Student: The target is a helix-turn-helix domain-containing protein from Enterobacterales, and the binder is a nanobody.

Target sequence: MNISEQVVSGIICWIDNNLDKNLTGNSVAARAGYSLRYFQGVFYKQTGVTLARYIRQRRMEMAARALTETKLPLAHICLQYGYPSPQAFIRAFSQAFHCTPGKYRKERTFPGVS

Starting nanobody: QWQLVESGGGLVQAGGSLRLSCTASGFLFSVHSIGWYRQTAGNEREWVAFISKDGSTDYADSVKGRFTISRDNAKNTVYLQMNSLKPEDTAVYYCAATLFKSPYIPEEGYLYWGQGTPVTVSS

Structure prediction before any mutation:
Amino acid sequence: MNISEQVVSGIICWIDNNLDKNLTGNSVAARAGYSLRYFQGVFYKQTGVTLARYIRQRRMEMAARALTETKLPLAHICLQYGYPSPQAFIRAFSQAFHCTPGKYRKERTFPGVS
Amino acid sequence: QWQLVESGGGLVQAGGSLRLSCTASGFLFSVHSIGWYRQTAGNEREWVAFISKDGSTDYADSVKGRFTISRDNAKNTVYLQMNSLKPEDTAVYYCAATLFKSPYIPEEGYLYWGQGTPVTVSS
Repeated sequence: MNISEQVVSGIICWIDNNLDKNLTGNSVAARAGYSLRYFQGVFYKQTGVTLARYIRQRRMEMAARALTETKLPLAHICLQYGYPSPQAFIRAFSQAFHCTPGKYRKERTFPGVS
Repeated sequence: QWQLVESGGGLVQAGGSLRLSCTASGFLFSVHSIGWYRQTAGNEREWVAFISKDGSTDYADSVKGRFTISRDNAKNTVYLQMNSLKPEDTAVYYCAATLFKSPYIPEEGYLYWGQGTPVTVSS
């Protein structure tokens, strides 16, 4: 694994552990020790997705997990993962998961928790 | 340039075993999760098994206890050990790569798909 691969792998690990924090492309690139433009190119070349798409998709996945693993209100989950409104969250979630967040929670909650 | 290649398929009697391999090239394998899907003619692809980039695994109910997924990042390879095979396991098996950590995503969330390896389980 070369140095660029080690840096991208380390940044992905850090992003994955900080999805509920204030992440920006600039802050992520600075942590990697690169300019934003250079890091975005390296990230895309090695992963197949843009940095922004990666963060957005991972936050959506964490929001889906929060829906089933917690009793947090939809509005709380929406804000925690950087969605500007519950309506925007519901649209993005429904497009990605082919059901509403409310239905997703109801159908995927473990027995004895509902 | 970026590729996933399945191998290890073939003909096996019911109750037998096969080990499928999915080998990646051209991308940073260690940050990708791998899913196995299967498809019979005229039907939609069915999810089978998933191994996250952090090593956690998940299985469809129809294969739990019979199939085991594992990964070797040094070889850029994921394995699907299929034991106690049944005729209903007959399908073309595909591997696919994603950056997601969960298998419950649309097919559009997979960036790369293999060409498939056929498995036939005779009665």

What is the site like?

Tutor: It is mostly helical. The target offers nonpolar side chains such as V8, I12 and F97, charged ones such as D16, R58 and E61, and a loop containing G48 and V49. Numbering runs sequentially along each chain, without an antibody scheme. All structures and outcomes here are computed predictions, unverified by measurement. Each mutant is compared with the reference, the best design so far.

Student: Where does V31R+L99N land relative to the starting nanobody?

Tutor: Below it, as predicted. Binder V31 in CDR1 rests against target S9 and I12, and L99 in CDR3 against target T47, V49 and Y54. The mutant cannot be placed reliably, so its contacts are unknown. Polar replacements probably suit these largely nonpolar patches poorly, but neither change is isolated.

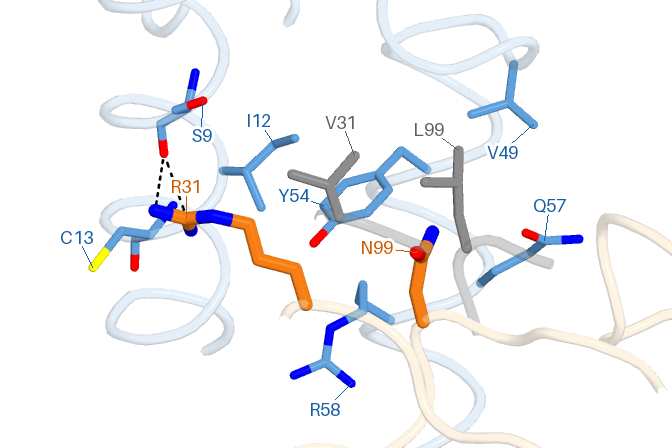
L99N and V31R near target S9, I12, V49 and Y54, with old side chains gray, new ones orange and target residues blue. The close-ups each come from a single predicted structure, whose polar contacts are dashed; the discussion ignores those that don't recur across predictions.

Student: What's the verdict on H32P?

Tutor: Unfavourable, with weaker predicted binding. Binder H32 in CDR1 touches target T47 and hydrogen-bonds to its backbone. The mutant's position is uncertain, but proline's side chain cannot make that bond and may also distort the loop.

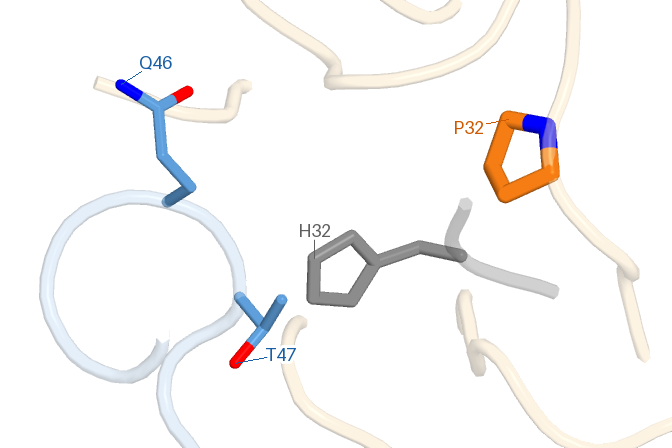
H32P beside target Q46 and T47.

Student: Might S30G+L111R be expected to bind more poorly?

Tutor: Yes, poorer binding is expected. Binder S30 in CDR1 only grazes target M1, while L111 in CDR3 leans on target V49. No dependable complex emerges for the mutant. Glycine may loosen CDR1, or arginine may be a poor neighbour for valine.

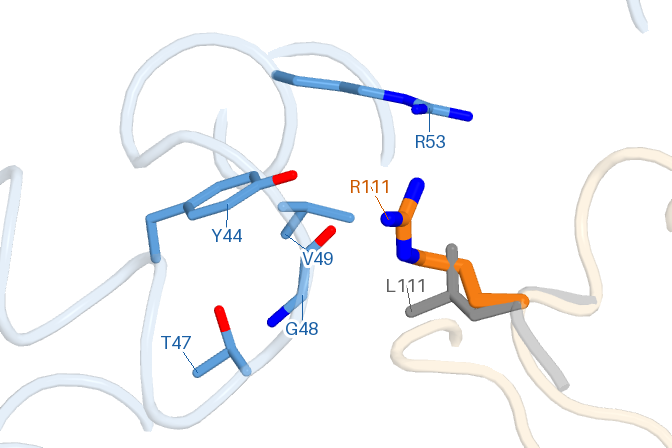
L111R, overlaid on the reference pose, near target G48, V49 and R53.

Student: Where does F27I+L28I land relative to the reference?

Tutor: Below it in the predictions. In CDR1, F27 brushes target Q46, while L28 nestles among target E5, V8 and Q46, sharing a backbone hydrogen bond with Q46. The new arrangement is unresolved. Isoleucine branches close to the backbone, which might fit badly at either position.

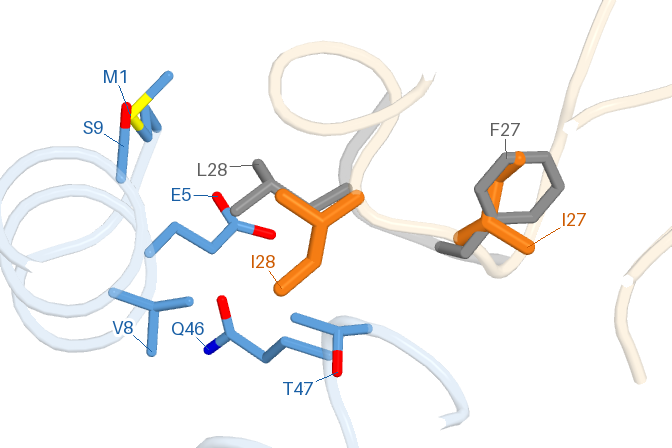
L28I and F27I, overlaid on the reference pose, near target E5, V8 and Q46.

Student: What's the verdict on K53L+P106L?

Tutor: Unfavourable: modelled binding weakens. Binder K53 in CDR2 forms a salt bridge with target D16 and a hydrogen bond with Y54, despite the target's positive R58 nearby. P106 in CDR3 meets target A96 and H98. The mutant has no clear placement. Leucine cannot reproduce lysine's polar bonds, though losing the rigid proline could also matter.

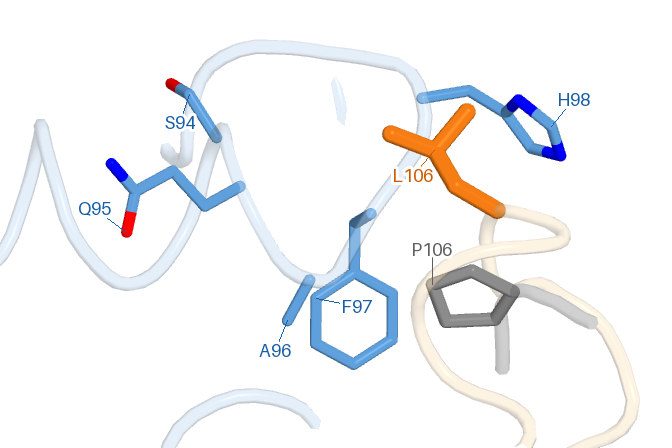
P106L near target A96, F97 and H98.

Student: Might L28I+S102T bind more poorly?

Tutor: Yes, that is the prediction. Besides altering binder L28 next to target V8, it replaces S102 in CDR3, which touches target E61 and bonds to it through its own backbone. With the new geometry uncertain, contacts cannot tell us which change is responsible.

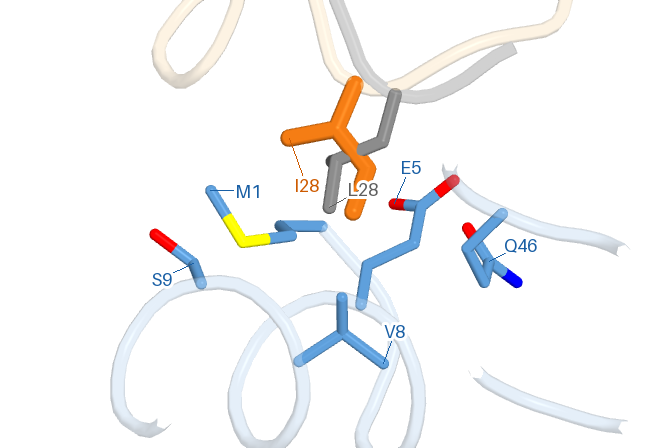
L28I among target E5, V8 and Q46.

Student: Where does S102N alone land?

Tutor: It is predicted to fall below the reference. No trustworthy structure shows whether the bond to target E61 survives. A backbone bond does not require serine, so the old contacts leave this unexplained.

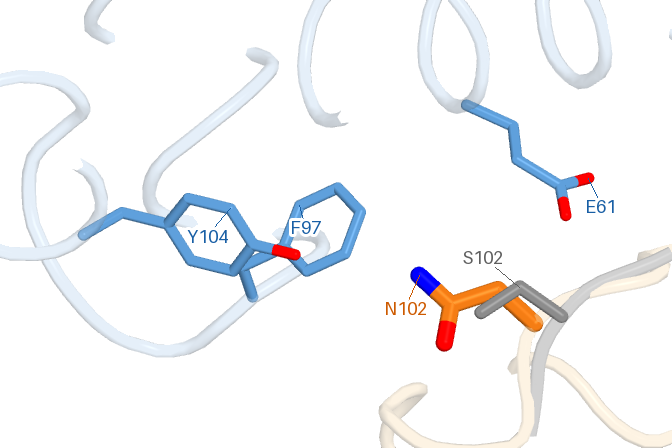
S102N near target E61, F97 and Y104.

Student: What's the verdict on V31L?

Tutor: Unfavourable, with weaker binding expected. Valine fits against target S9 and I12, whereas the leucine mutant cannot be positioned with confidence. Both side chains are nonpolar, which suggests that size or shape matters here.

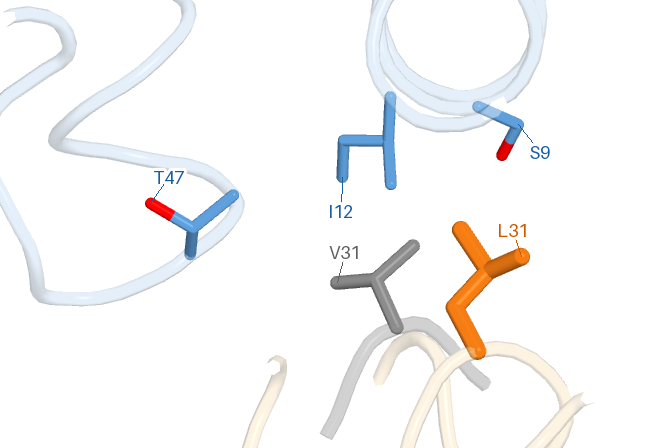
V31L beside target S9, I12 and T47.

Student: Might L28S+F100R bind more poorly?

Tutor: No; predicted binding is similar, and the reference stays. Binder S28 only skims target E5 and Q46. In CDR3, F100 lies against target Q57 and E61, while R100 forms a salt bridge with E61 and presses against the target's like-charged R58. The binder shifts: its framework W2 gains a hydrogen bond to target Y44, and its S30 one to target E5, but its V31 contacts and K53 salt bridge disappear. Gains and losses may cancel.

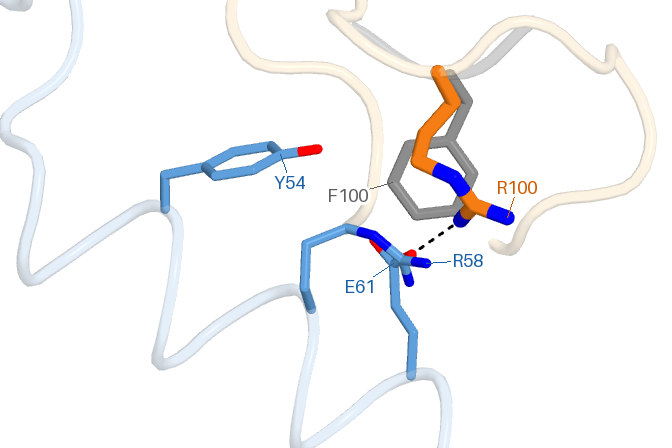
F100R near target Y54, R58 and E61, with the old binder overlaid on the new pose.

Student: Where does K53Q+S102K land?

Tutor: Below the reference, by prediction. Glutamine cannot keep the salt bridge to target D16. The new lysine might seem suited to target E61, but the mutant yields no reliable structure to support that pairing. Either change could be costly.

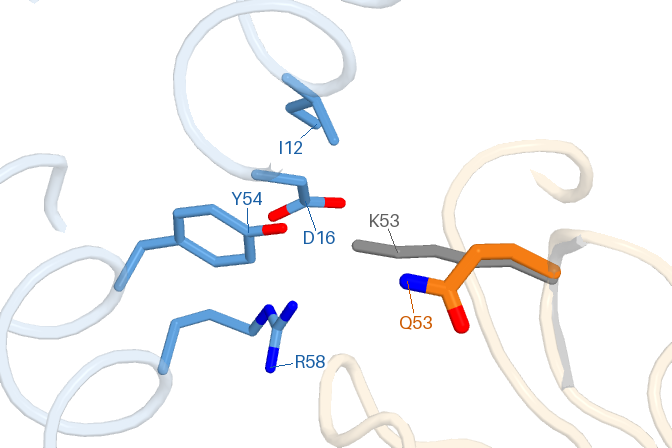
K53Q, overlaid on the reference pose, near target D16, Y54 and R58.

Student: What's the verdict on L28I+H32L?

Tutor: Unfavourable, with weaker computed binding. How the mutant sits is unclear. Leucine lacks histidine's ability to hydrogen-bond to target T47, and isoleucine may disturb the fit against target E5, V8 and Q46.

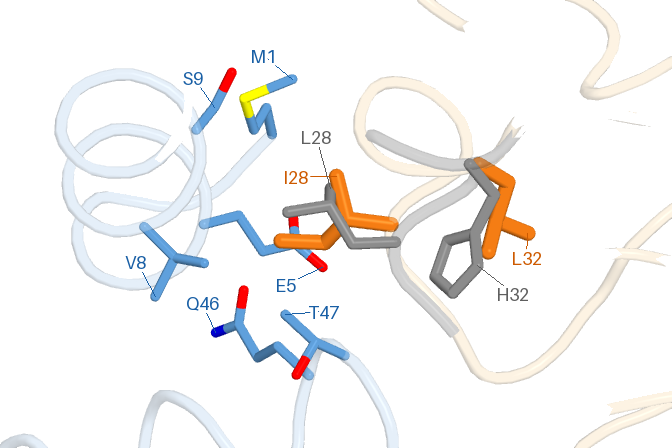
L28I and H32L, overlaid on the reference pose, near target V8, Q46 and T47.

Student: Might H32L+K53I bind more poorly?

Tutor: Yes, poorer binding is expected, so the starting nanobody remains the reference. Neither new side chain can make the old polar bonds to target T47, D16 or Y54. That is a plausible cause, although the new contacts cannot be established.

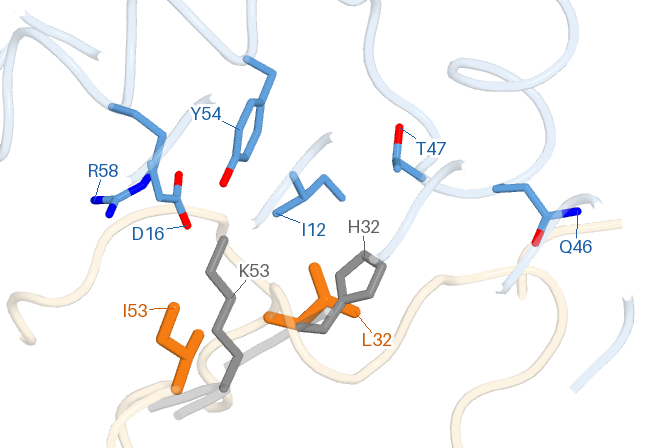
K53I and H32L near target D16, T47 and Y54.

Student: Where does S102F land?

Tutor: Above the reference in the predictions, so it is carried forward. Binder F102 keeps serine's contact and backbone bond with target E61 and also reaches target R65. Its ring probably offers a broad surface for those long side chains to lie against.

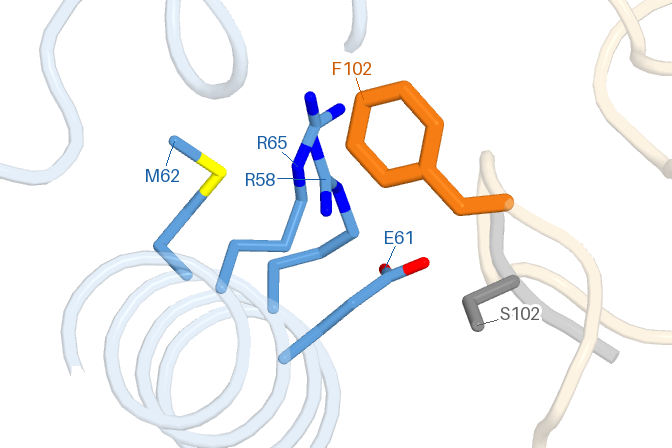
S102F near target E61, M62 and R65.

Student: What's the verdict on F100L+G109F?

Tutor: Favourable: predicted binding improves greatly, and both changes join the reference. Binder L100 retains the contacts with target Q57 and E61 and adds R58. Further along CDR3, G109 has no consistent partner, whereas F109 meets target Q57, A96 and F97. The ring may cover unused surface while leucine fits more snugly, but their contributions cannot be separated.

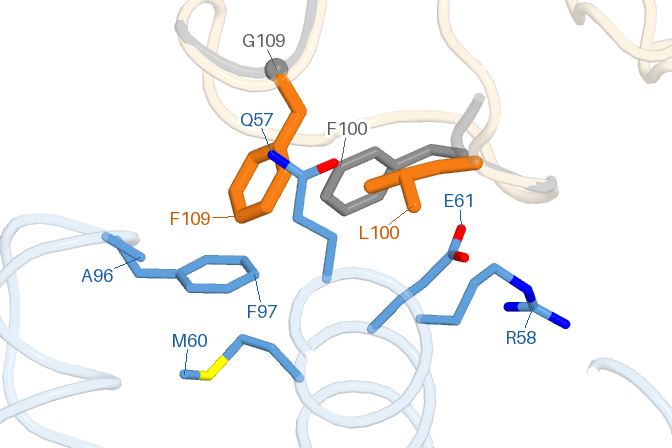
F100L and G109F near target Q57, R58, E61, A96 and F97.

Student: Might E108D+L111P bind more poorly?

Tutor: No; it is expected to bind better and becomes the reference. In CDR3, E108 hydrogen-bonds to target H98, whereas D108 merely brushes target R53 and Q57. Binder P111 touches target G48 and V49, as leucine does. Elsewhere, binder L99 gains target F43, binder P106 gains target A96, and binder Y104 makes a backbone hydrogen bond to the target's own Y104. Binder K53 no longer crowds target R58, though binder Y112 loses a bond to target T47. The pair may help by resettling the loop.

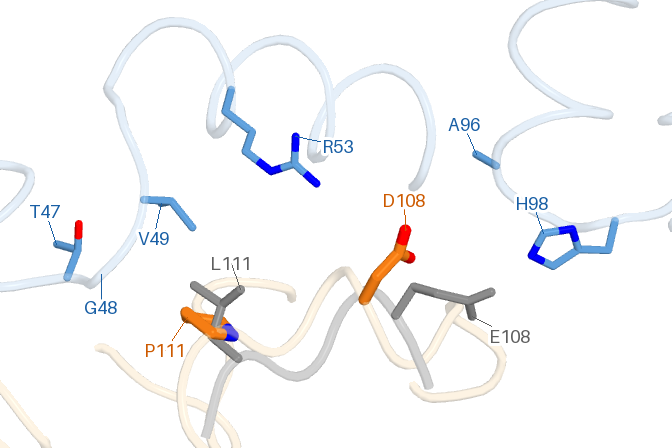
L111P and E108D near target G48, V49, R53 and H98.

Student: Where does the binder mutant Y104H+Y112N land?

Tutor: Below the reference, as modelled. Binder H104 loses the backbone bond to target Y104 and only grazes target F97. Binder Y112, also in CDR3, covers target T47 and G48 and bonds to the G48 backbone, while N112 makes no lasting contact. Shorter side chains may lack the reach, and new contacts from binder W2 to target T47 and G48 apparently do not compensate.

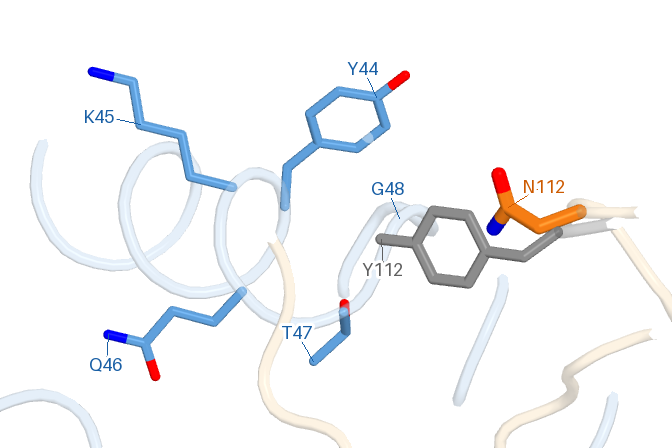
Y112N near target Q46, T47 and G48.

Student: What's the verdict on L28G+K101R?

Tutor: Strongly unfavourable, with far weaker predicted binding. Binder G28 loses leucine's hold on target E5, V8 and Q46, and binder V31 leaves target S9 and I12. In CDR3, R101 keeps lysine's backbone bond to target E61 and gains a salt bridge to target D16, staying near target R58 without resting on it. Binder K53 also loses its bond to target Y54. A loosened CDR1 may outweigh the new bridge, though neither change is isolated.

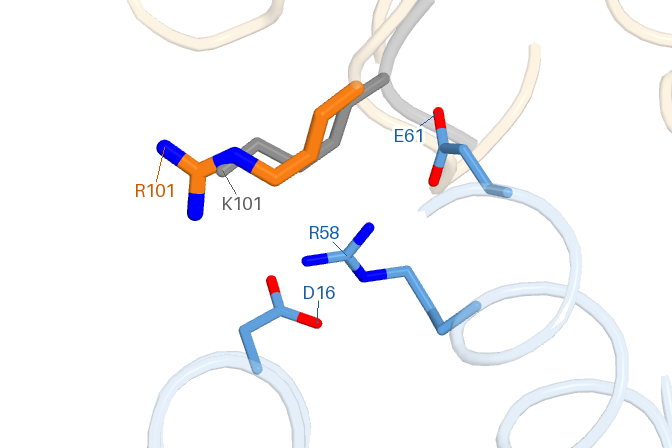
K101R near target D16, R58 and E61.

Student: Might the reversion F102S bind more poorly?

Tutor: No; predicted binding is similar, and the reference keeps F102. Serine preserves the contact and backbone bond with target E61, but the contact with target R65 and the bond between the two chains' Y104 residues go. The ring may matter less now that CDR3 has other support.

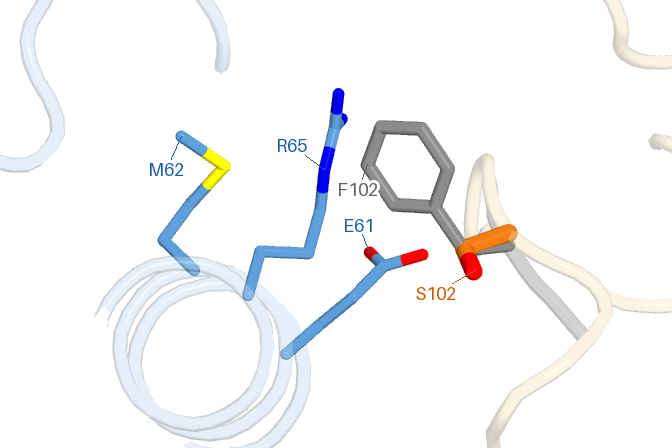
F102S near target E61, M62 and R65.

Student: Where does K101L land?

Tutor: On par in the predictions, so K101 stays. Leucine still lies against target R58 and keeps the backbone bond to target E61. The like-charge pairing vanishes, but so does binder K53's bond to target Y54. A positive charge seems dispensable at binder position 101.

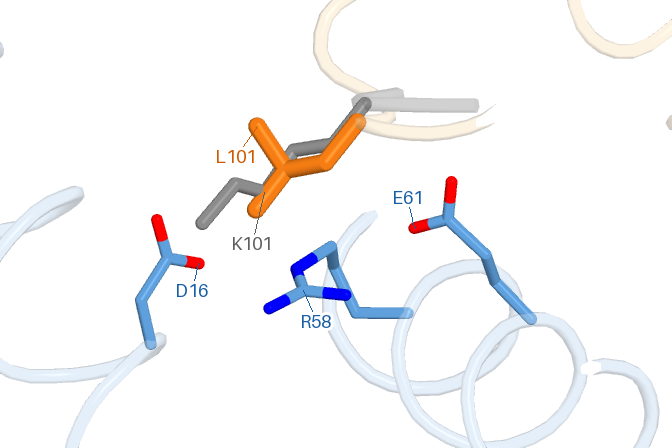
K101L near target D16, R58 and E61.

Student: Which design ranks best overall?

Tutor: The one carrying F100L+S102F+E108D+G109F+L111P. It is predicted to bind far better than the start, with a confidently modelled interface.

Its sequence: QWQLVESGGGLVQAGGSLRLSCTASGFLFSVHSIGWYRQTAGNEREWVAFISKDGSTDYADSVKGRFTISRDNAKNTVYLQMNSLKPEDTAVYYCAATLLKFPYIPEDFYPYWGQGTPVTVSS

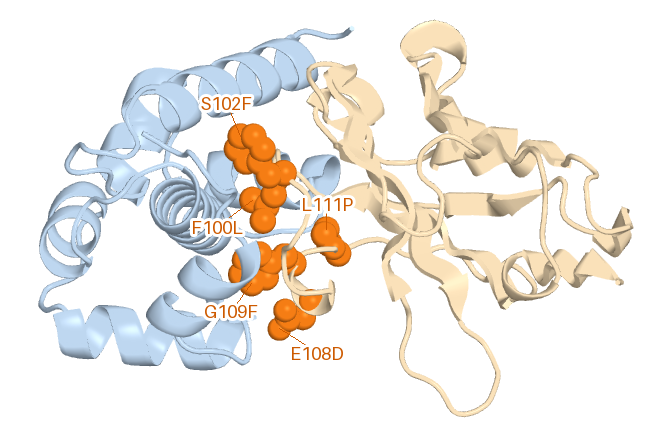
The whole final complex, with the target pale blue, the binder pale orange and side chains that differ from the start as orange spheres.

Student: What does this target want from a binder?

Tutor: The predictions favour a CDR3 that spreads nonpolar side chains across the site. Binder L99 lies against target I12, F43, T47 and Y54. Binder L100 and F109, favoured as a pair, meet around target Q57. Binder P106 sits by target A96 and F97, while P111, favoured together with D108, joins binder Y112 at the target's G48 loop. Binder positions 101 and 102 bond to target E61 through their backbones. The first accepts lysine or leucine; the second takes phenylalanine or, in the final setting, serine.

In the other binder loops, they favour keeping L28 against target V8 and Q46, a compact V31 against target I12, H32 bonded to target T47, and K53 paired with target D16.

They argue against V31L, H32P and S102N individually. On the less direct evidence of paired changes, they also discourage isoleucine or glycine at binder position 28, polar replacements at 99 or 111, giving up the polar bonds of H32 or K53, and replacing the binder's Y104 and Y112 together.